# Sequence edits and predicted binding in a three-helix minibinder against a DUF3841 domain-containing protein

## Target and binding site

The target was a DUF3841 domain-containing protein from the bacterial genus *Acetoanaerobium*; the sequence used may be one domain of it. Its family name marks it as a domain of unknown function.

Target sequence: MKDTVTLWTRQDKRILEVLESKGRFIMDSAHIEEKQMDIAQYYLKLYNWFSDRASSHVERPSDVKYPIWCSISEEYMLRKTEDTVVLKLEVPRKNVIYFNGGRWDMVLNHMYIPRDEEDDRAFKLELKNRGINNSFTLVDGPNANFYPDLKRKIIASWDRVFEIEDWNDIFTLQANIWEIPSKWILEIEK

The binder was a 66-residue minibinder.

Starting binder sequence: DREELFEELFEIKQEFLNSDSFEEAIKALSKAYRKVIDYAIANGFDDDEYKELFFRVFEEFFRGFF

This is the structural model for those sequences.
């Protein structure tokens, strides 16, 4: 078995010019930082959080801030548009940031990620015992300053995004990479 | 109220599908999540109600983008 995996990613057509001239593509981070005040800042903080935690799993190049989102299956990501291309990549396994997409959605919604059903019930019971009707407001909502212990517990649970329990679950398993060197490209669909 | 939410989400889905950059995609996704959360807060949802709404939105509008 080769130590590589196949990934697919849809990118702006202009990526081809970058790949030809520089031999490498990375996500443009400078533009995102400039616009932080013009969008919902707390969601951008969550993407910053993801990137920082992902760097402990796969070393992030010094000139990269955000990863490139890829699909492990062509069937689940690809909607080509007139202004985009789809790249089929062969990527060394050590360079792939694997994560659970459903758990990432929980992070985006400020939800607690339980370890299992028993932990989920225990968390719900803790909320009930404290008279708390909803937990999604505890991190950055109306109740964010009232329950700092629960806020820390919720945020601490988010590292479970990187815990993969079923490597065959292609509906939840997602993959990110920090960069696309030209040598990783197998096919380009226009 | 709920119909208005879903109409807004449909428009945001079109922004997401037509996004040409990571930043545009994140902006569209962030808008959708913010509207779902704000709706849930305004209507006093508990966690089970919020999870059900979130799942419905994910299945109807964003499935296939991960």
């Amino acid at each position: 078995m080769k130590d590589t995996v196949t990934l697919w990613t849809r990118q702006d057509k202009r990526i081809l010019e970058v790949l030809e001239s520089k031999g490498r593509f990375i996500m443009d981070s400078a533009h995102i930082e400039e616009k932080q005040m013009d969008i919902a800042q707390y969601y951008l903080k969550l993407y910053n959080w993801f990137s920082d935690r992902a760097s402990s799993h796969v070393e992030r190049p010094s000139d990269v801030k955000y990863p490139i989102w890829c699909s492990i299956s062509e069937e689940y990501m690809l909607r080509k548009t007139e202004d985009t291309v789809v790249l089929k990549l062969e990527v060394p396994r050590k360079n792939v940031i694997y994560f659970n997409g459903g758990r990432w959605d929980m992070v985006l919604n400020h939800m607690y990620i339980p370890r299992d059903e028993e932990d989920d019930r225990a968390f719900k019971l803790e909320l009930k015992n404290r008279g708390i009707n909803n937990s999604f407001t505890l991190v950055d909502g109306p109740n964010a300053n009232f329950y700092p212990d629960l806020k820390r517990k919720i945020i601490a649970s988010w590292d479970r995004v990187f815990e993969i329990e079923d490597w065959n679950d292609i509906f939840t398993l997602q993959a990110n990479i920090w960069e696309i060197p030209s040598k990783w490209i197998l096919e380009i669909e226009k | 109220d709920r119909e208005e939410l879903f109409e807004e989400l449909f428009e945001i889905k079109q922004e997401f599908l037509n996004s040409d950059s990571f930043e545009e995609a994140i902006k569209a996704l962030s808008k959708a999540y913010r509207k779902v959360i704000d709706y849930a807060i305004a209507n006093g949802f508990d966690d089970d109600e919020y999870k059900e709404l979130f799942f419905r939105v994910f299945e109807e509008f964003f499935r296939g983008f991960f």

Every structure here was modelled, and every effect on binding was predicted by scoring those models; nothing was measured.

The site combined several surfaces of the target. One helical stretch offered Ile32, Ile39, Tyr42, Tyr43 and Tyr47, and another offered Asp105, Met106, Leu108 and Asn109. Strands contributed Arg10, Gln11, Asp12 and Trp69, and a loop ran from Asn133 to Thr137. The site was therefore largely apolar and aromatic, with charges at its edges. Binder helices 2 and 3 made most of the contacts. Each step below was compared with the baseline, the best design up to that point.

## Helix 2 and the first turns of helix 3

Step 1 combined K27F, in helix 2, with G44N, in the loop between helices 2 and 3. The pair was predicted to improve binding and became the baseline. Binder Lys27 had packed against target Ile39, whereas Phe27 lay against target Gln36 in a shifted pose. Gly44 had only grazed target Asn133, and Asn44 made no steady contact. Elsewhere, binder Asp47 gained a backbone hydrogen bond with Asn133. An aromatic ring probably suited this mostly apolar surface better than a charged lysine, though the two edits were not separated.

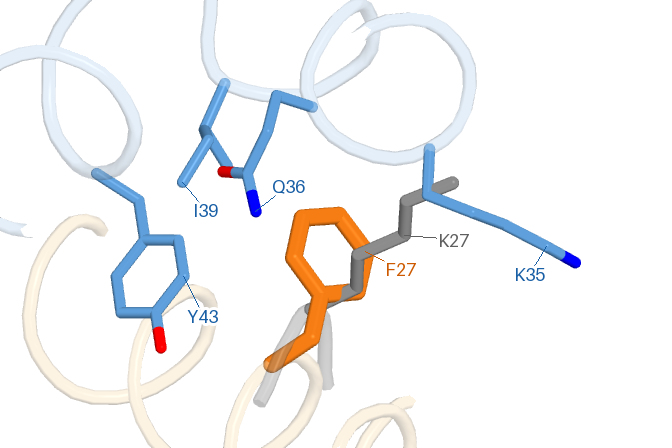
Close-up of K27F, with the old side chain in gray, the new one in orange and target residues Lys35, Gln36, Ile39 and Tyr43 in blue. Only one of the repeated predictions is pictured each time, with dashes for its possible hydrogen bonds; some don't hold up in repeat predictions, and the text doesn't count them.

Step 2 paired E23W, near the start of helix 2, with Y50R, in helix 3. This version was expected to be a weaker binder, so the baseline stayed. The side chain of binder Glu23 had hydrogen-bonded to target Gln11 and to the backbone of target Trp69. Trp23 packed on target Met27, Ile32 and Tyr66 but made neither bond. Binder Tyr50 had bonded to target Asn109 and packed on Asn109, Met111 and Phe136; Arg50 kept hydrogen bonds, to Asn109 and Asn134, but lost the packing. Tryptophan's largely apolar side chain could not replace glutamate's polar contacts, a likely part of the loss.

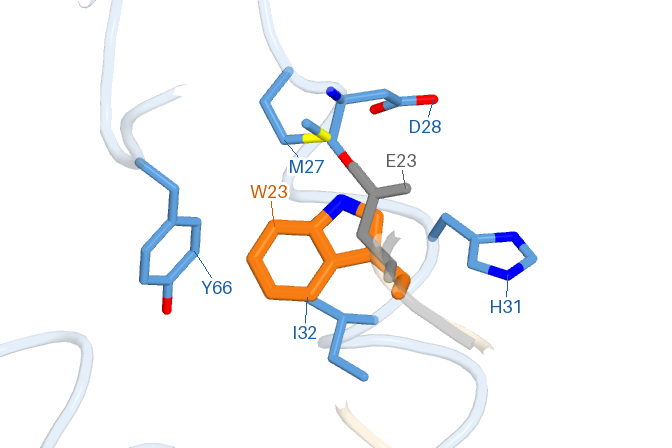
Close-up of E23W, with target residues Met27, Asp28, His31, Ile32 and Tyr66.

Step 3 joined S21D, just before helix 2, to K51W, in helix 3. The model ranked it about level with the baseline, and it was not carried forward. Binder Ser21 had touched target Gln11; Asp21 instead hydrogen-bonded to the backbone of target Ala30. Lys51 had sat near the like-charged target Lys124, and Trp51 packed on target Asp105, Met106, Asn109 and Met111. The pose also shifted, and binder Tyr33 lost its contact with target Leu108. The contacts alone do not explain why these changes balanced out.

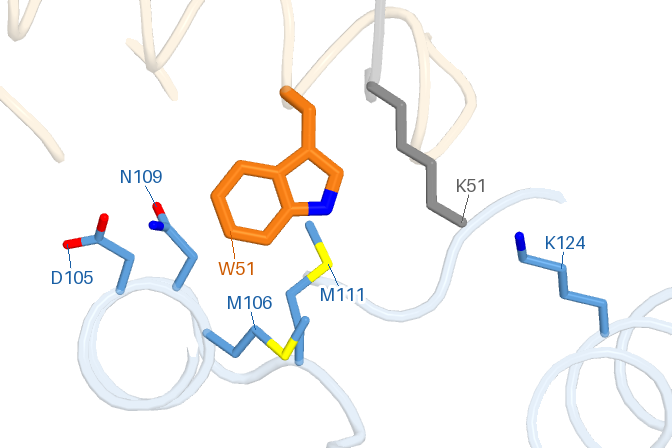
Close-up of K51W, with target residues Asp105, Met106, Asn109, Met111 and Lys124.

## The start and middle of helix 2

Step 4 brought together F22L, at the start of helix 2, and F66Q, at the C-terminal end. The result outperformed the baseline in silico and replaced it. Leu22 kept the packing of Phe22 on target Trp69, Cys70 and Leu78, although a backbone hydrogen bond with target Arg10 was lost. Residue 66 made only slight contacts before and after. Nearby, binder Asp20 moved away from the like-charged target Asp12 and bonded to target Thr81. Easing that repulsion may have helped, but the contacts do not settle the matter.

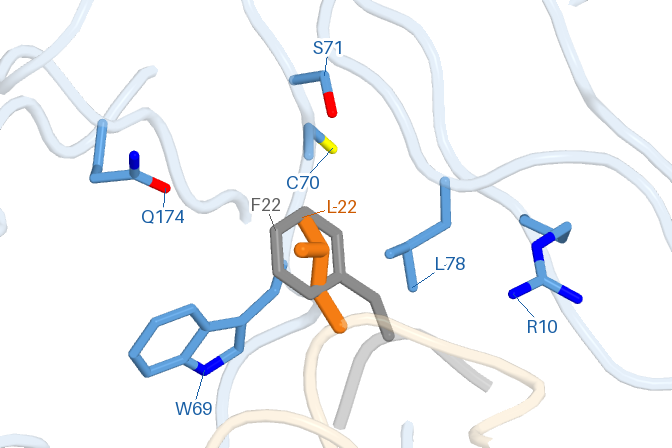
Close-up of F22L, with target residues Arg10, Trp69, Cys70, Ser71, Leu78 and Gln174.

Step 5 placed S30E and Y33P together in the middle of helix 2. It was predicted to bind far more weakly, and the baseline was kept. Binder Ser30 had packed on target Tyr43 and Leu108, and Tyr33 on target Asp105, Leu108 and Asn109. The model gave no trustworthy placement for the edited binder, so its new contacts could not be read. Proline usually disrupts a helix, which may account for much of this, but S30E was not tested alone.

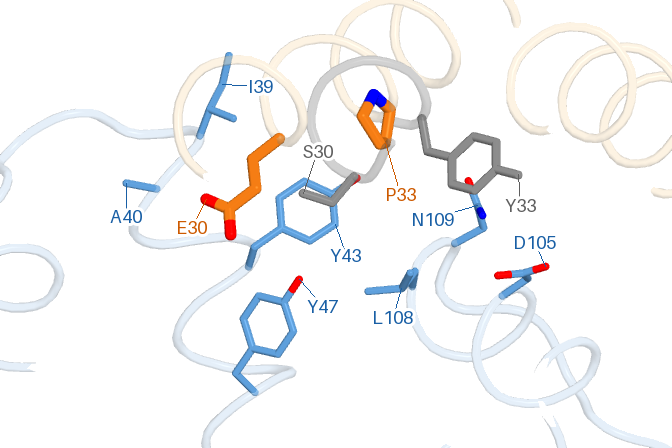
Close-up of S30E and Y33P, with target residues Ile39, Ala40, Tyr43, Tyr47, Asp105, Leu108 and Asn109.

## The second half of helix 2 and the face of helix 3

Step 6 introduced R34K and I37M, both in helix 2. By the model, this design was more likely to bind, and it became the baseline. Binder Arg34 had packed on target Ile39 and Tyr42 and formed a salt bridge with target Asp140; Lys34 kept only the Tyr42 contact. Ile37 had touched target Asn109, while Met37 reached Tyr42, Asn109 and His110. Methionine's longer, flexible side chain may have more than offset the lost salt bridge.

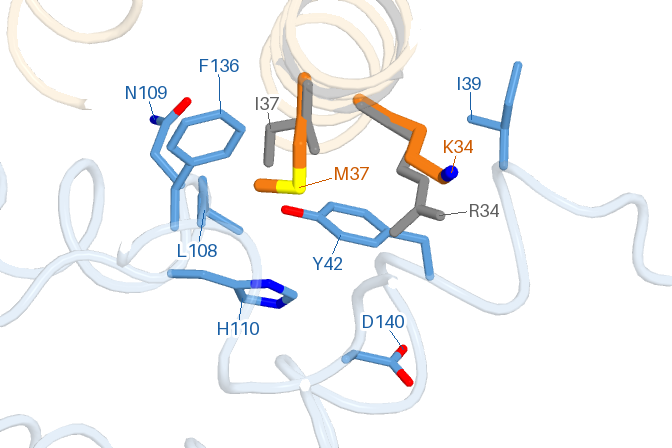
Close-up of R34K and I37M, with target residues Ile39, Tyr42, Leu108, Asn109, His110, Phe136 and Asp140.

Step 7 made four edits: K31H in helix 2, D46S in the following loop, and K51M and F58K in helix 3. Together they were predicted to improve binding, and all four were carried forward. His31 kept the contact of Lys31 with target Ile39. Ser46 only brushed the Asn133 loop, where Asp46 had packed on Asn133. Met51 replaced a lysine near target Lys124 and packed on target Met111. Phe58 had packed on target Asp105, and Lys58 formed a salt bridge with it. The better charge match at 51 and 58 is a plausible reason, though no single edit can be credited.

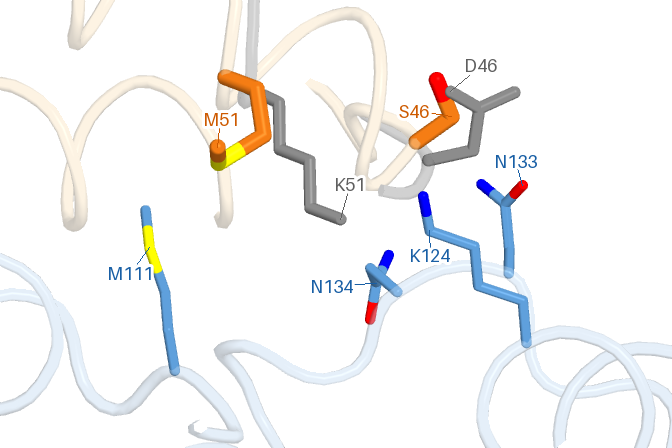
Close-up of D46S and K51M, with target residues Met111, Lys124, Asn133 and Asn134.

## Neighboring positions along helix 2

Step 8 tested F27Y with S30L, one helical turn apart. The pair was expected to be a much weaker binder, and the baseline stood. Phe27 had by now packed on target Ile32, Lys35, Ile39, Ala40 and Tyr43; Tyr27 touched only Lys35 and Met37. Leu30 kept Tyr43 but lost Leu108. The pose shifted, and the backbone hydrogen bonds from binder Ser19 and Asp20 to target Arg10 disappeared. The added hydroxyl and the bulkier leucine may both have fitted poorly.

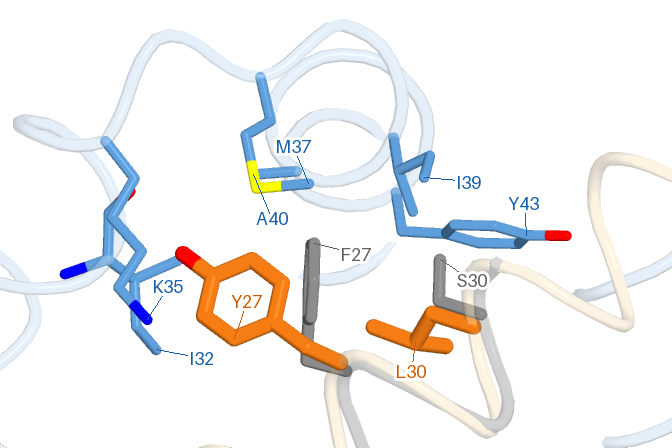
Close-up of F27Y and S30L, with target residues Ile32, Lys35, Met37, Ile39, Ala40 and Tyr43.

Step 9 changed M37T and A40Y, farther along the same helix. It underperformed the baseline in silico by a wide margin and was dropped. Thr37 gained a hydrogen bond to target Asn109 and a contact with Phe136, but lost Tyr42 and His110. Binder Ala40 had packed on target Phe136; Tyr40 merely grazed Asn134. A large tyrosine in place of a small alanine may have been hard to accommodate, although M37T could also have contributed.

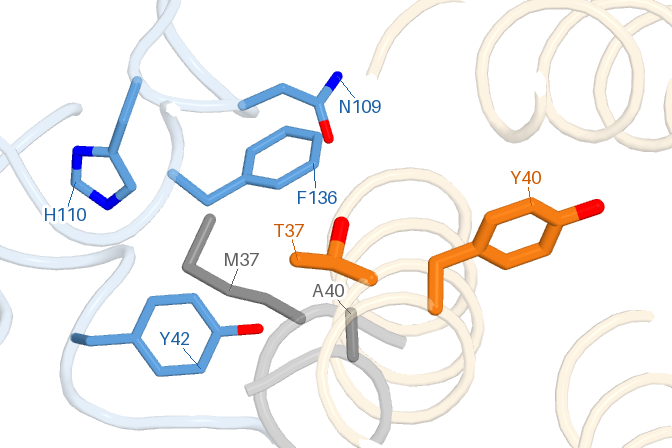
Close-up of M37T and A40Y, with target residues Tyr42, Asn109, His110 and Phe136.

## The strand edge and the Lys35 helix

Step 10 combined L22I with E23R at the start of helix 2. Predicted binding was far weaker, and neither edit was kept. Leu22 had packed on target Trp69, Cys70 and Leu78, while Ile22 touched only Met27. Glu23 lost its hydrogen bonds to Gln11 and the Trp69 backbone, and Arg23 lay against target His31 instead. The pose shifted as well. Reversing the charge at 23 probably cost the polar contacts there, but the share due to L22I is unknown.

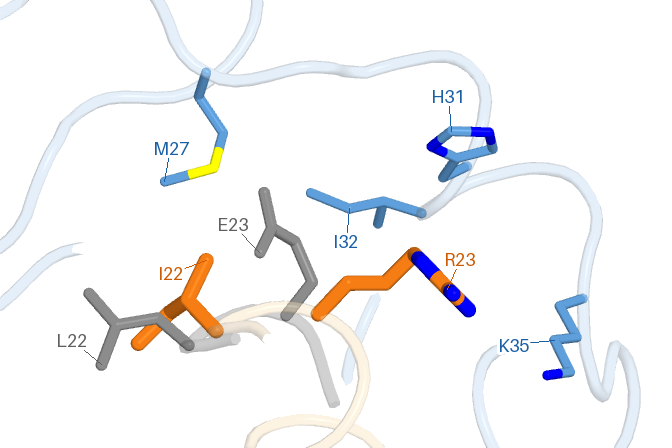
Close-up of L22I and E23R, with target residues Met27, His31, Ile32 and Lys35.

Step 11 coupled E15A, in helix 1, with F27I. By the model, the design was much less likely to bind, and the baseline remained. Glu15 had formed a salt bridge with target Lys35; Ala15 made no steady contact. Phe27's broad packing shrank to a slight touch on target Gln36 by Ile27. Loss of a charge pair and of an aromatic ring could each have contributed.

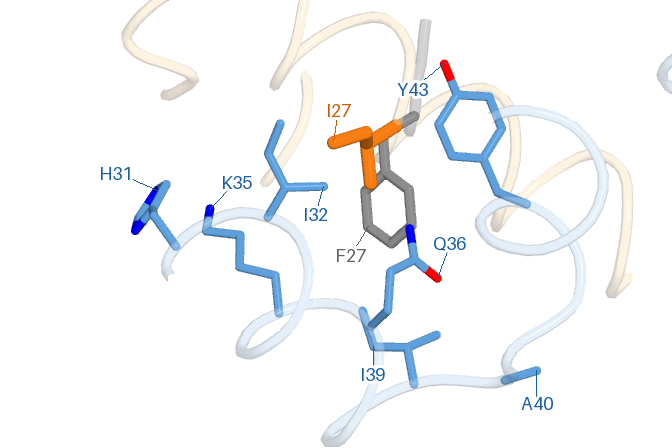
Close-up of F27I, with target residues His31, Ile32, Lys35, Gln36, Ile39, Ala40 and Tyr43.

Step 12 paired D20F, in the loop before helix 2, with K34E. It was predicted to bind far more weakly and was not adopted. Asp20 had sat near the like-charged target Asp12, while its backbone bonded to target Arg10 and it packed on target Thr84. Phe20 packed on target Arg14 instead. Lys34 had packed on target Ile39 and Tyr42, but Glu34 made only slight contact. Phenylalanine removed the like charge without offering Asp12 a partner, which may be part of the reason.

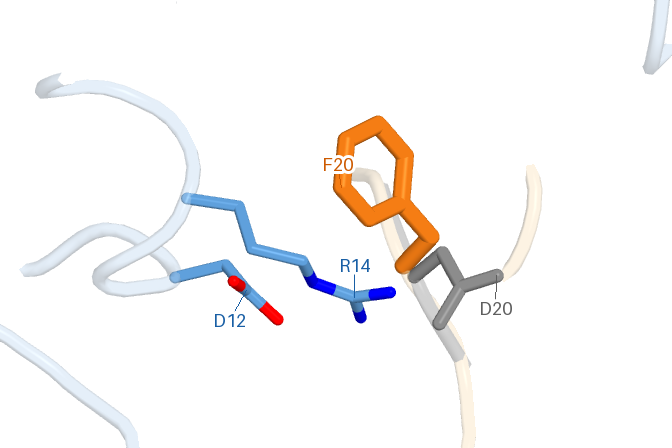
Close-up of D20F, with target residues Asp12 and Arg14.

Step 13 returned to position 20 with D20K, alongside Y50F in helix 3. This design was expected to be a stronger binder and became the baseline. Lys20 formed a salt bridge with target Asp12 and kept the Thr84 contact. Phe50 retained the packing of Tyr50 on target Asn109, Met111 and Phe136 without its hydrogen bond. Replacing a like charge with an opposite one is the likeliest help, though Y50F came with it.

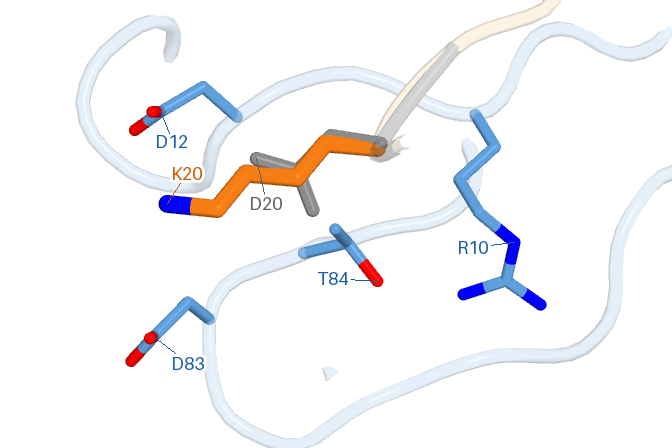
Close-up of D20K, with target residues Arg10, Asp12, Asp83 and Thr84.

## Aromatic and polar contacts across both helices

Step 14 made four edits: E23D and F27H in helix 2, F45W in the loop, and F50W in helix 3. The combination was predicted to impair binding, so the baseline was retained. Asp23 kept packing on target Trp69 but lost the hydrogen bonds of Glu23. His27 held target Lys35 and Tyr43 but not Ile32 or Ala40. Trp45 lost a backbone bond to target Asn134, while Trp50 kept the contacts of Phe50. Aspartate's shorter side chain may explain the loss at 23; the rest cannot be apportioned.

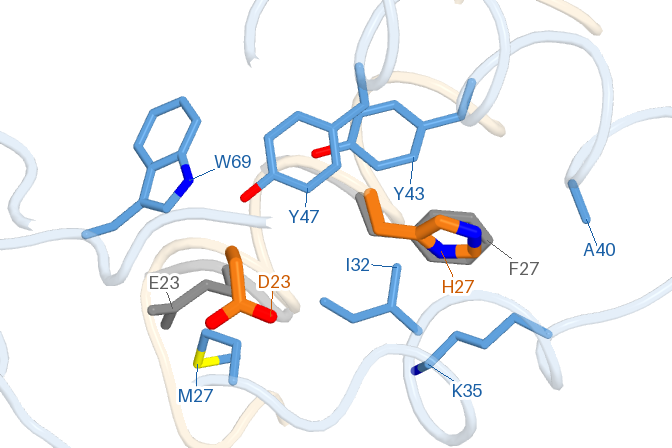
Close-up of E23D and F27H, with target residues Met27, Ile32, Lys35, Ala40, Tyr43, Tyr47 and Trp69.

Step 15 tried L22N with D47E, at the starts of helices 2 and 3. It was predicted to bind more weakly than the baseline and was set aside. Asn22 gained hydrogen bonds to the backbones of target Arg10 and Trp69 but lost packing on Leu78. Glu47 kept its bonds to target Ser135 but lost the one to the Phe136 backbone and its contact with Met111. Binder Lys20 also lost its salt bridge with target Asp12. Polar asparagine may have been a poor substitute for leucine beside apolar neighbors, despite its new bonds.

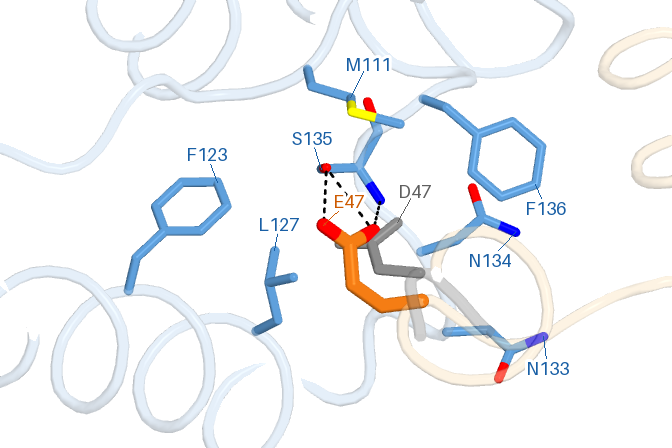
Close-up of D47E, with target residues Met111, Phe123, Leu127, Asn133, Asn134, Ser135 and Phe136.

## The final design

The baseline set in step 13 was the best design overall, and it was predicted to bind far more tightly than the starting one.

Final binder sequence: DREELFEELFEIKQEFLNSKSLEEAIFALSHAYKKVMDYAIANNFSDDEFMELFFRVKEEFFRGFQ

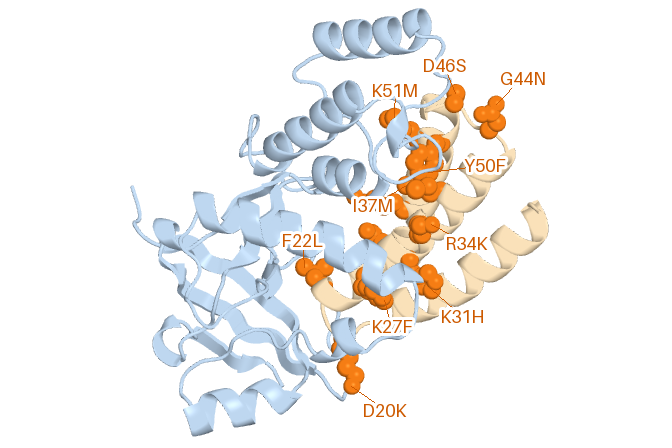
The whole final complex, with the target in pale blue, the binder in pale orange and the side chains that differ from the start as orange spheres.

## What this target wants from a binder

The predictions favored a helix 2 that kept an apolar, well-fitted face toward the target. Phenylalanine at 27 was preferred over lysine, tyrosine, isoleucine and histidine, and leucine at 22 over phenylalanine, isoleucine and asparagine, though always with other edits alongside. Methionine suited 37. Serine at 30 and alanine at 40 were best left small, and tyrosine at 33 was best left in place.

Polar positions needed the right charge and length. Glutamate at 23 served the Gln11 and Trp69 edge, and tryptophan, arginine and aspartate all appeared in weaker designs. Lysine at 20 suited Asp12, and lysine at 58 suited Asp105. At 47, aspartate held the Ser135 loop in the final model.

On helix 3, an aromatic residue at 50 packed against Asn109, Met111 and Phe136, and an uncharged methionine at 51 avoided Lys124. The predictions advised against proline within helix 2, like charges beside Asp12 or Lys124, and bulk at 30 or 40. Because every step combined edits, these preferences remain tentative.